A tyrosine on a β-strand sits at the centre of the site considered here, on a DUF2690 domain-containing protein. A tryptophan and two arginines lie beside it, and a pair of aspartates marks another part of the surface.

The target sequence is: MLCGIGLDTLVERRTASGAGLQVRYSPVCGTSWGRVRDTRVGDRIEPTAAGPTRSAEITDALDATAYVYTPMTRTAPGTLVRACFRPAGQTRREECFEATVR

The starting design, a helical minibinder of 93 residues, is: NPLGEFASDSLGYIMQVYIQDPKLSAATKYKLKKMRSDLSTGKKSPREVYDELMALIESELKGSPAEIEFKKSRGPNVLPDIKKALDELEAQQ

Predicted structure:
């Protein structure tokens, strides 16, 4: 079965630092995941769906040139998905974005 | 094209899961990060990265606990589904 048929982008935002943040959803497989690009070393993305918050951190220059992904659990229709981006540095000014799976 | 998007996204996710395995050598993690970067920047096609990943899995990664994680997240048949998507995409061209 092809999980990519009918793929939805639940969240697509550009952060203040210029990072491109997405949360993607496969309705065929009932799964979602986060990914981020155009990052700097030290940036972090933290999506939450129905389960525990997951995370990914940008640790080197290769990460910063790529899409970096977080693990996500199964995501049912009606689930509120929240993704937070924590820019590198000592500030606590995260940016969070939400969407509900339809 | 949704088939290409599925293949690229799933490949990136799988490589990320292996990259996060603390038991992998630095050299193996570098290969995976480079492949992910080449895919993300368009230096290599999804087919090229798929072939490289399958070879790396067979030679260095087979039996890794990471397979359980990406199968939970992307489905139990994610690698065959990526191959099928690439085959179908190429048939459209």
């Amino acid at each position: 079965m092809l999980c990519g048929i009918g793929l939805d982008t639940l969240v697509e935002r550009r952060t203040a630092s210029g990072a491109g943040l997405q949360v993607r959803y496969s309705p065929v497989c009932g799964t979602s995941w986060g990914r981020v690009r155009d990052t700097r070393v030290g940036d972090r993305i933290e999506p939450t769906a129905a389960g525990p918050t997951r995370s990914a951190e940008i640790t080197d220059a290769l990460d910063a040139t790529a899409y970096v992904y977080t693990p996500m659990t199964r995501t049912a229709p009606g689930t509120l998905v929240r993704a937070c981006f924590r820019p590198a540095g000592q500030t606590r000014r995260e940016e969070c974005f939400e969407a509900t799976v339809r | 094209n949704p088939l290409g998007e599925f293949a690229s996204d799933s490949l990136g996710y799988i490589m990320q899961v292996y990259i996060q395995d603390p038991k992998l050598s630095a050299a193996t993690k570098y290969k995976l990060k480079k492949m992910r970067s080449d895919l993300s920047t368009g230096k290599k096609s999804p087919r090229e990265v798929y072939d490289e990943l399958m070879a790396l899995i067979e030679s260095e990664l087979k039996g890794s606990p990471a397979e359980i994680e990406f199968k939970k997240s992307r489905g139990p048949n994610v690698l065959p589904d990526i191959k099928k998507a690439l085959d179908e995409l190429e048939a459209q061209q």

All structures are computed, and every statement about binding is inferred from them rather than measured. The binder's first helix faces the central tyrosine, Y69, and its neighbours, while the second follows the target from T59 to Y67. Each candidate is built on, and compared with, the best design so far, called the reference.

The first candidate substitutes D to R at position 9 and Y to F at position 13, both in the first helix. D9 forms a salt bridge with target R35 and hydrogen bonds with W33 and Y69; Y13 rests against target Y69 and P71. Predicted affinity is compromised. The pose shifts, F13 meets target W33, Y69 and M72, and R9 approaches target R24, suggesting charge repulsion.

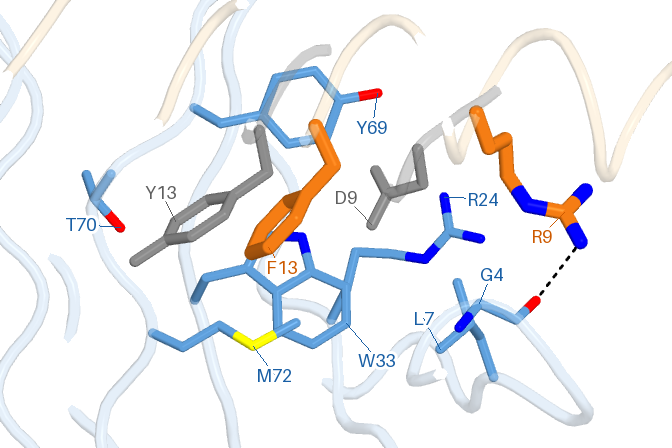
D to R at position 9 and Y to F at position 13 (old side chains gray, new orange), with target G4, L7, R24, W33, Y69, T70 and M72 (blue). These views use one predicted model apiece and draw its polar contacts as dashes; a bond that most other predictions lack is treated as absent in the text.

The next combines R to L at position 36 with E to A at position 69. R36, in the second helix, pairs with target D63 and touches A66; binder E69 has no steady contact. Bearing these substitutions, the binder is predicted to bind less strongly. L36 still touches A66, so the missing salt bridge is a plausible cause.

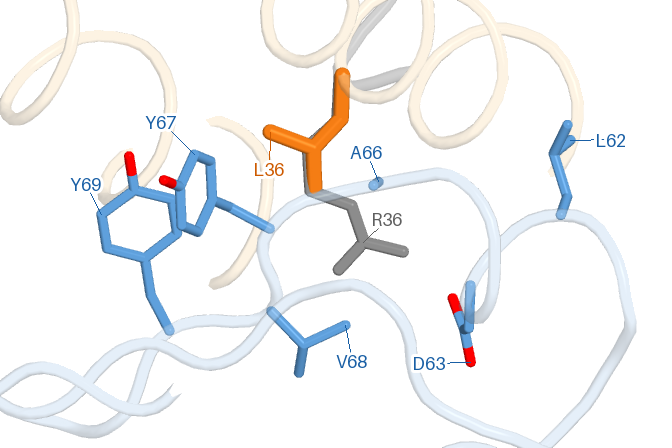
R to L at position 36, with target L62, D63 and A66 to Y69.

D to E at position 9 lengthens the acid that contacts target W33, R35 and Y69. The modelled grip tightens, and this candidate becomes the reference. E9 gives up the Y69 hydrogen bond but bridges both target R24 and R35, its extra methylene probably seating the carboxylate better between them.

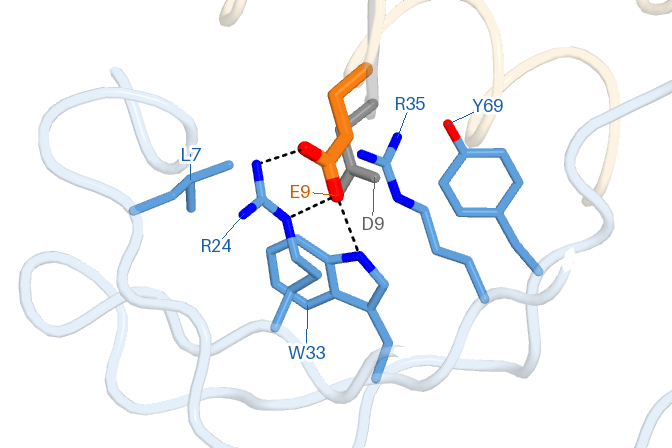
D to E at position 9, with target R24, W33, R35 and Y69.

M to L at position 54 alters a third-helix residue with no steady target contact. Predicted affinity is essentially unaltered, and the reference stands. Leucine likewise stays out of the interface.

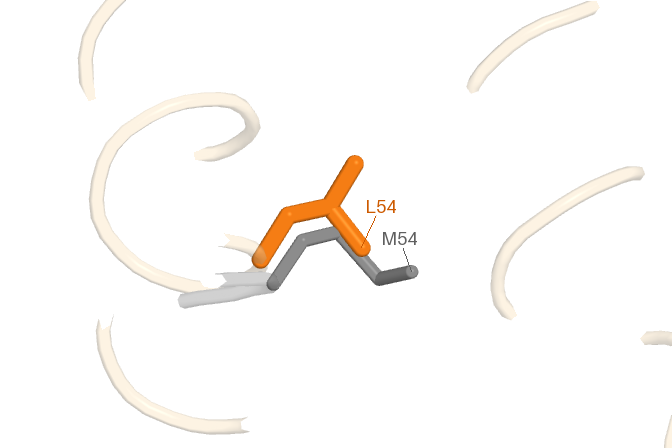
M to L at position 54, with no target residue near enough to draw.

S to D at position 40 comes with R to Q at position 74. S40 touches target A66 and hydrogen-bonds to the Y67 backbone; R74, in the fourth helix, leans on target M72. So substituted, the binder is expected to bind more strongly, and both changes are carried forward. D40 keeps the serine's contacts, Q74 has no steady partner, and E9 gains packing against target R35. These differences do not reveal which substitution helps.

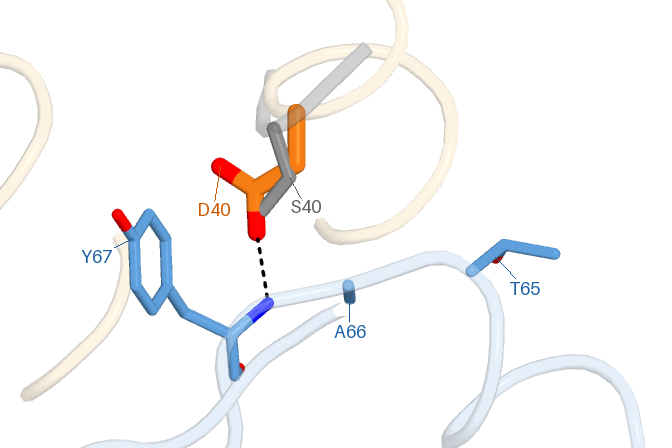
S to D at position 40, with target T65, A66 and Y67.

P to E at position 2 replaces a proline that makes no lasting contact. The computed grip neither tightens nor loosens appreciably, and proline is retained. E2 reaches target I5 and the G6 backbone, but these peripheral contacts apparently add little.

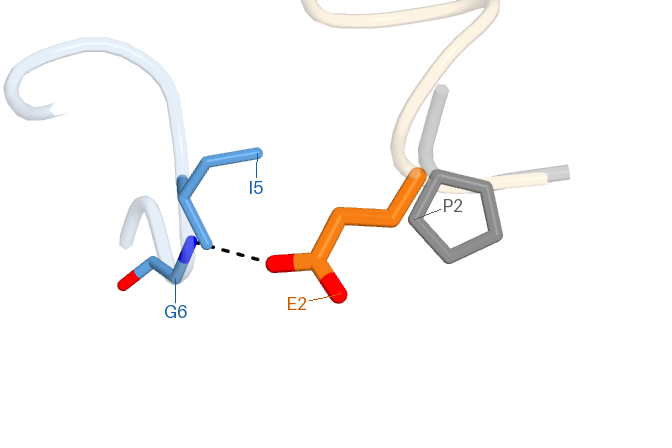
P to E at position 2, with target I5 and G6.

Another candidate joins Y to F at position 13 with R to L at position 36. Y13 now lies against target Y69, P71 and M72 and hydrogen-bonds to the M72 backbone, while R36 pairs with target D63. Predicted affinity is severely compromised. Both replacements still pack against the target, but the hydrogen bond and salt bridge disappear, and either loss may contribute.

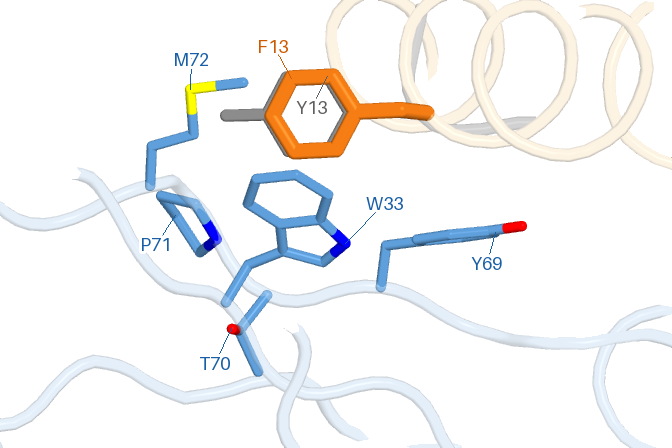
Y to F at position 13, with target W33 and Y69 to M72.

Q to L at position 16 and D to E at position 40 alter residues that contact target Y69 and target A66 and Y67, respectively. Bearing both, the binder is predicted to bind far less strongly. No reliable arrangement of the complex emerges, so contacts cannot explain the result.

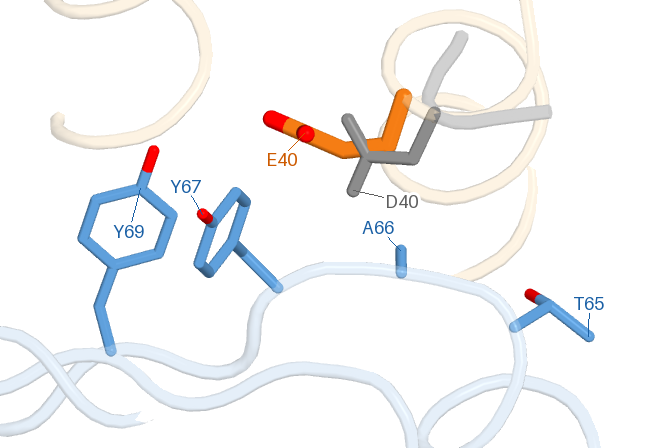
D to E at position 40, with target T65, A66, Y67 and Y69.

E to W at position 9 accompanies S to L at position 37. E9 bridges the two target arginines, and S37 hydrogen-bonds to target T65. The modelled grip loosens greatly. W9 spreads over target C3, G4, L7, W33, Y69 and M72, and L37 touches target T65 and A66, yet this packing seemingly cannot replace the polar bonds.

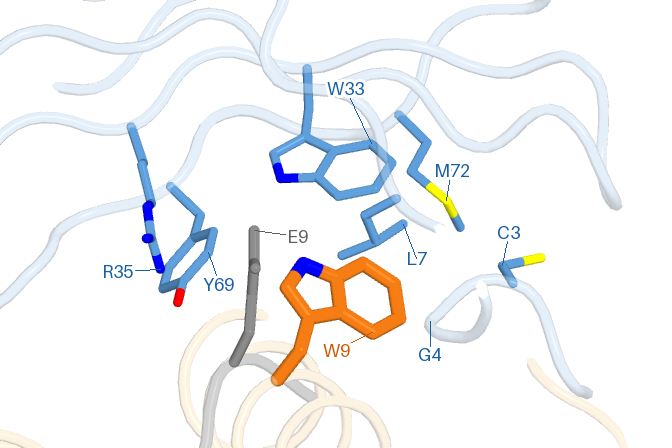
E to W at position 9, with target C3, G4, L7, W33, R35, Y69 and M72.

E to W at position 9 is then paired with Q to Y at position 20. Whereas E9 holds both arginines, Q20 only grazes target S55, A56, Y69 and P71. Predicted affinity is compromised. Y20 remains marginal and W9 packs as before, again implicating the lost salt bridges.

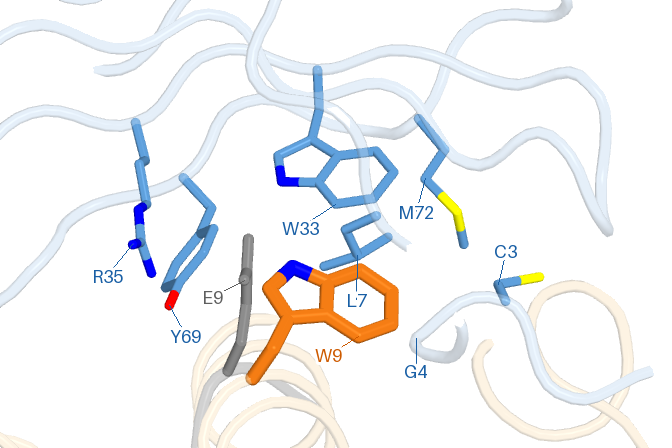
E to W at position 9, with target L7, W33, R35, Y69 and M72.

E to K at position 9, made alone, reverses the charge facing target R24 and R35. With this substitution, the binder is expected to bind much less strongly. K9 forfeits the glutamate's contacts and sits near R24, which probably repels it.

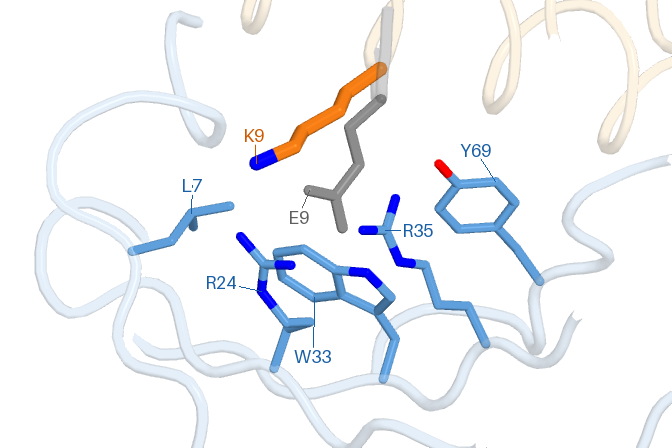
E to K at position 9, with target R24, W33, R35 and Y69.

E to D at position 9, shortening the arginines' partner, is combined with K to L at position 33. K33 pairs with target D60 and D63 and hydrogen-bonds to T59. The computed grip loosens sharply. D9 bridges both arginines here but no longer packs against them, while L33 touches target D60 and L62 without any polar bond. Leaving the aspartates without their lysine is probably costly, although the shorter acid may share the blame.

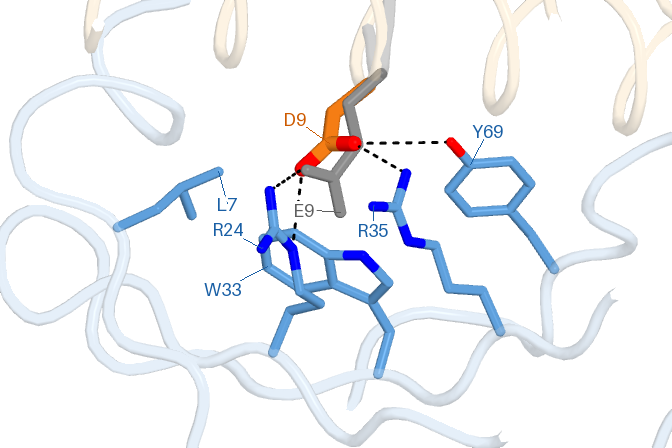
E to D at position 9, with target L7, R24, R35 and Y69.

Y to F at position 13 returns with K to L at position 34. Y13 bonds to the target M72 backbone, whereas K34 merely brushes target L62. Predicted affinity is compromised. L34 is equally peripheral, F13 lacks the hydrogen bond, and E9 loses packing on target R24. The missing hydroxyl is the likelier cause, though it is never tested alone.

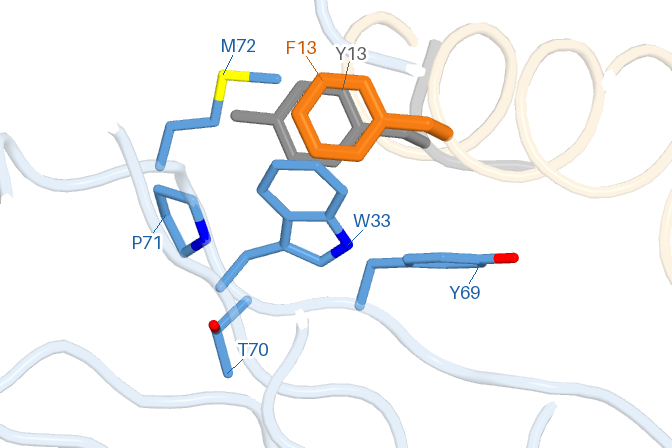
Y to F at position 13, with target W33, Y69, P71 and M72.

E to D at position 9 and R to Q at position 36 change the partners of the target arginines and of target D63. Bearing this pair, the binder is predicted to bind far less strongly. D9 again keeps its salt bridges with reduced packing, and Q36 retains only target A66, suggesting that a neutral amide cannot stand in for the positive charge.

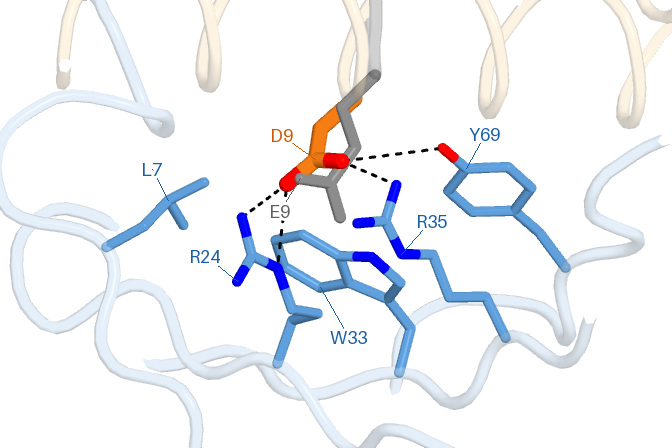
E to D at position 9, with target R24, W33, R35 and Y69.

Q to D at position 20 is made with S to E at position 73. Q20 skims the target, and S73 has no steady contact. The modelled grip tightens, and this candidate becomes the reference. D20 makes no lasting contact, but E73 settles on target M72, and binder Q74 now meets target C3 and M72. Closer engagement of the fourth helix may explain the gain, though neither substitution is isolated.

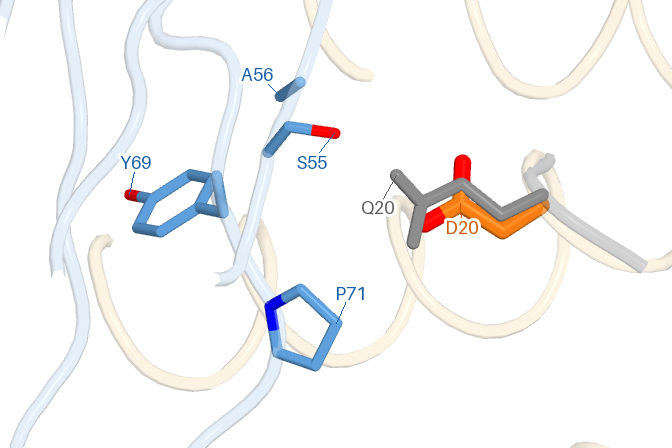
Q to D at position 20, with target S55, A56, Y69 and P71.

D to S at position 40 comes with Q to H at position 74. D40 contacts target A66 and Y67; Q74 touches target C3 and M72 and shares a backbone hydrogen bond with M1. Predicted affinity is compromised. S40 keeps the bond to Y67, but H74 only grazes M1 and binder E73 leaves M72, so the fourth helix may be losing its hold.

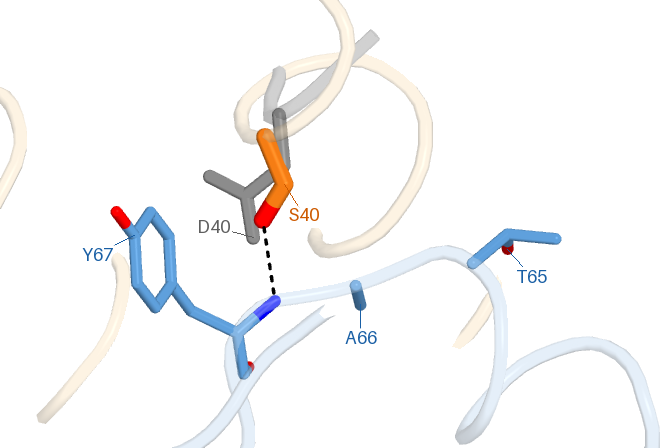
D to S at position 40, with target T65, A66 and Y67.

G to L at position 12 adds a side chain where glycine just reaches target Y69. So altered, the binder is expected to bind much less strongly. L12 contacts Y69, but E9 loses packing on both target arginines and binder Q16 loses a hydrogen bond to the Y69 backbone. The bulk probably props the helix away.

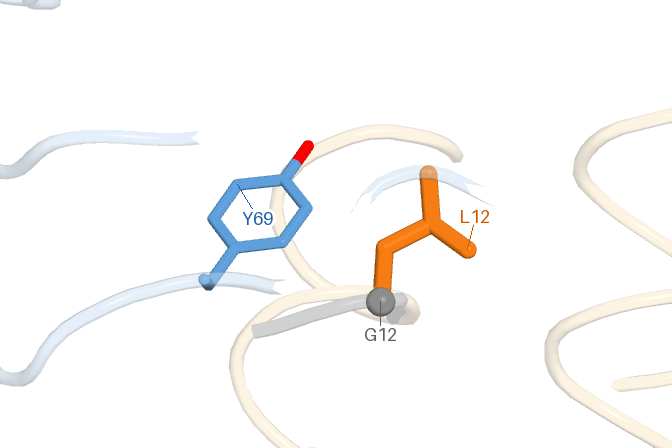
G to L at position 12, with target Y69.

E to R at position 9 is combined with Q to H at position 16. E9 engages target R24, R35 and W33, and Q16 bonds to and rests on target Y69. The computed grip loosens greatly. H16 preserves the glutamine's contacts, but R9 lies near target R24, and binder Y13 loses its hydrogen bond and much of its packing. Charge reversal is the probable cause.

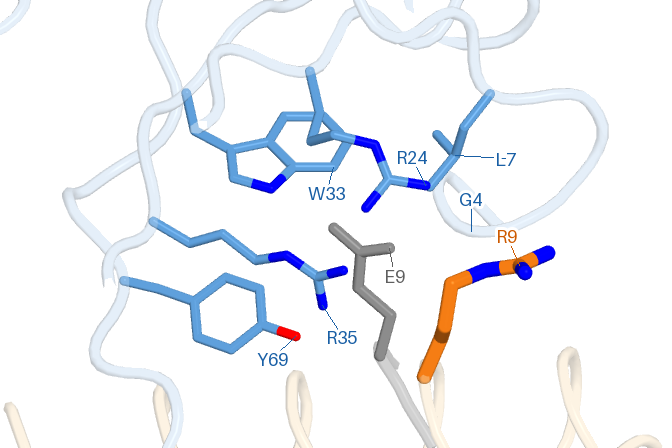
E to R at position 9, with target G4, L7, R24, W33, R35 and Y69.

The best design overall carries E9, D20, D40, E73 and Q74, and is predicted to bind far better than the start, with a confidently modelled interface. Its sequence is: NPLGEFASESLGYIMQVYIDDPKLSAATKYKLKKMRSDLDTGKKSPREVYDELMALIESELKGSPAEIEFKKEQGPNVLPDIKKALDELEAQQ

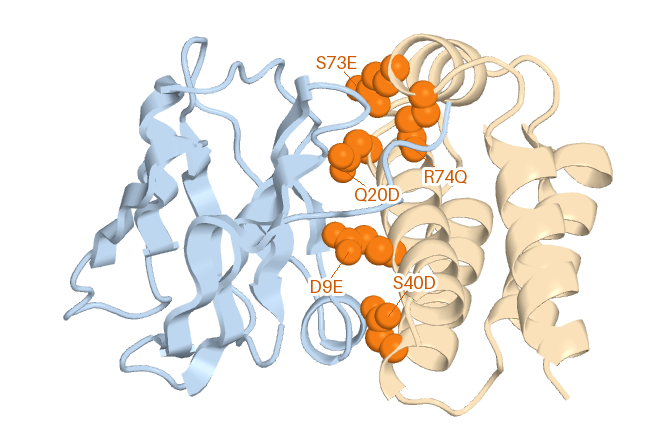
The final complex, with the target pale blue, the binder pale orange and the substituted side chains as orange spheres.

The predictions favor, most clearly, an acid at binder position 9 facing target R24 and R35, with glutamate preferred to aspartate. Around target Y69 they favor glycine over leucine at position 12, with position 16 bonding to the backbone. Evidence from paired substitutions supports tyrosine at 13 for the target M72 backbone, lysine at 33 and arginine at 36 for the target aspartates, and, more tentatively, serine at 37. Aspartates at 20 and 40, glutamate at 73 and glutamine at 74 accompany the predicted gains, though their separate contributions are unresolved. The changes to avoid are a positive or large aromatic residue at 9, bulk at 12, and the exchange of salt bridges or hydrogen bonds for hydrophobic contact alone.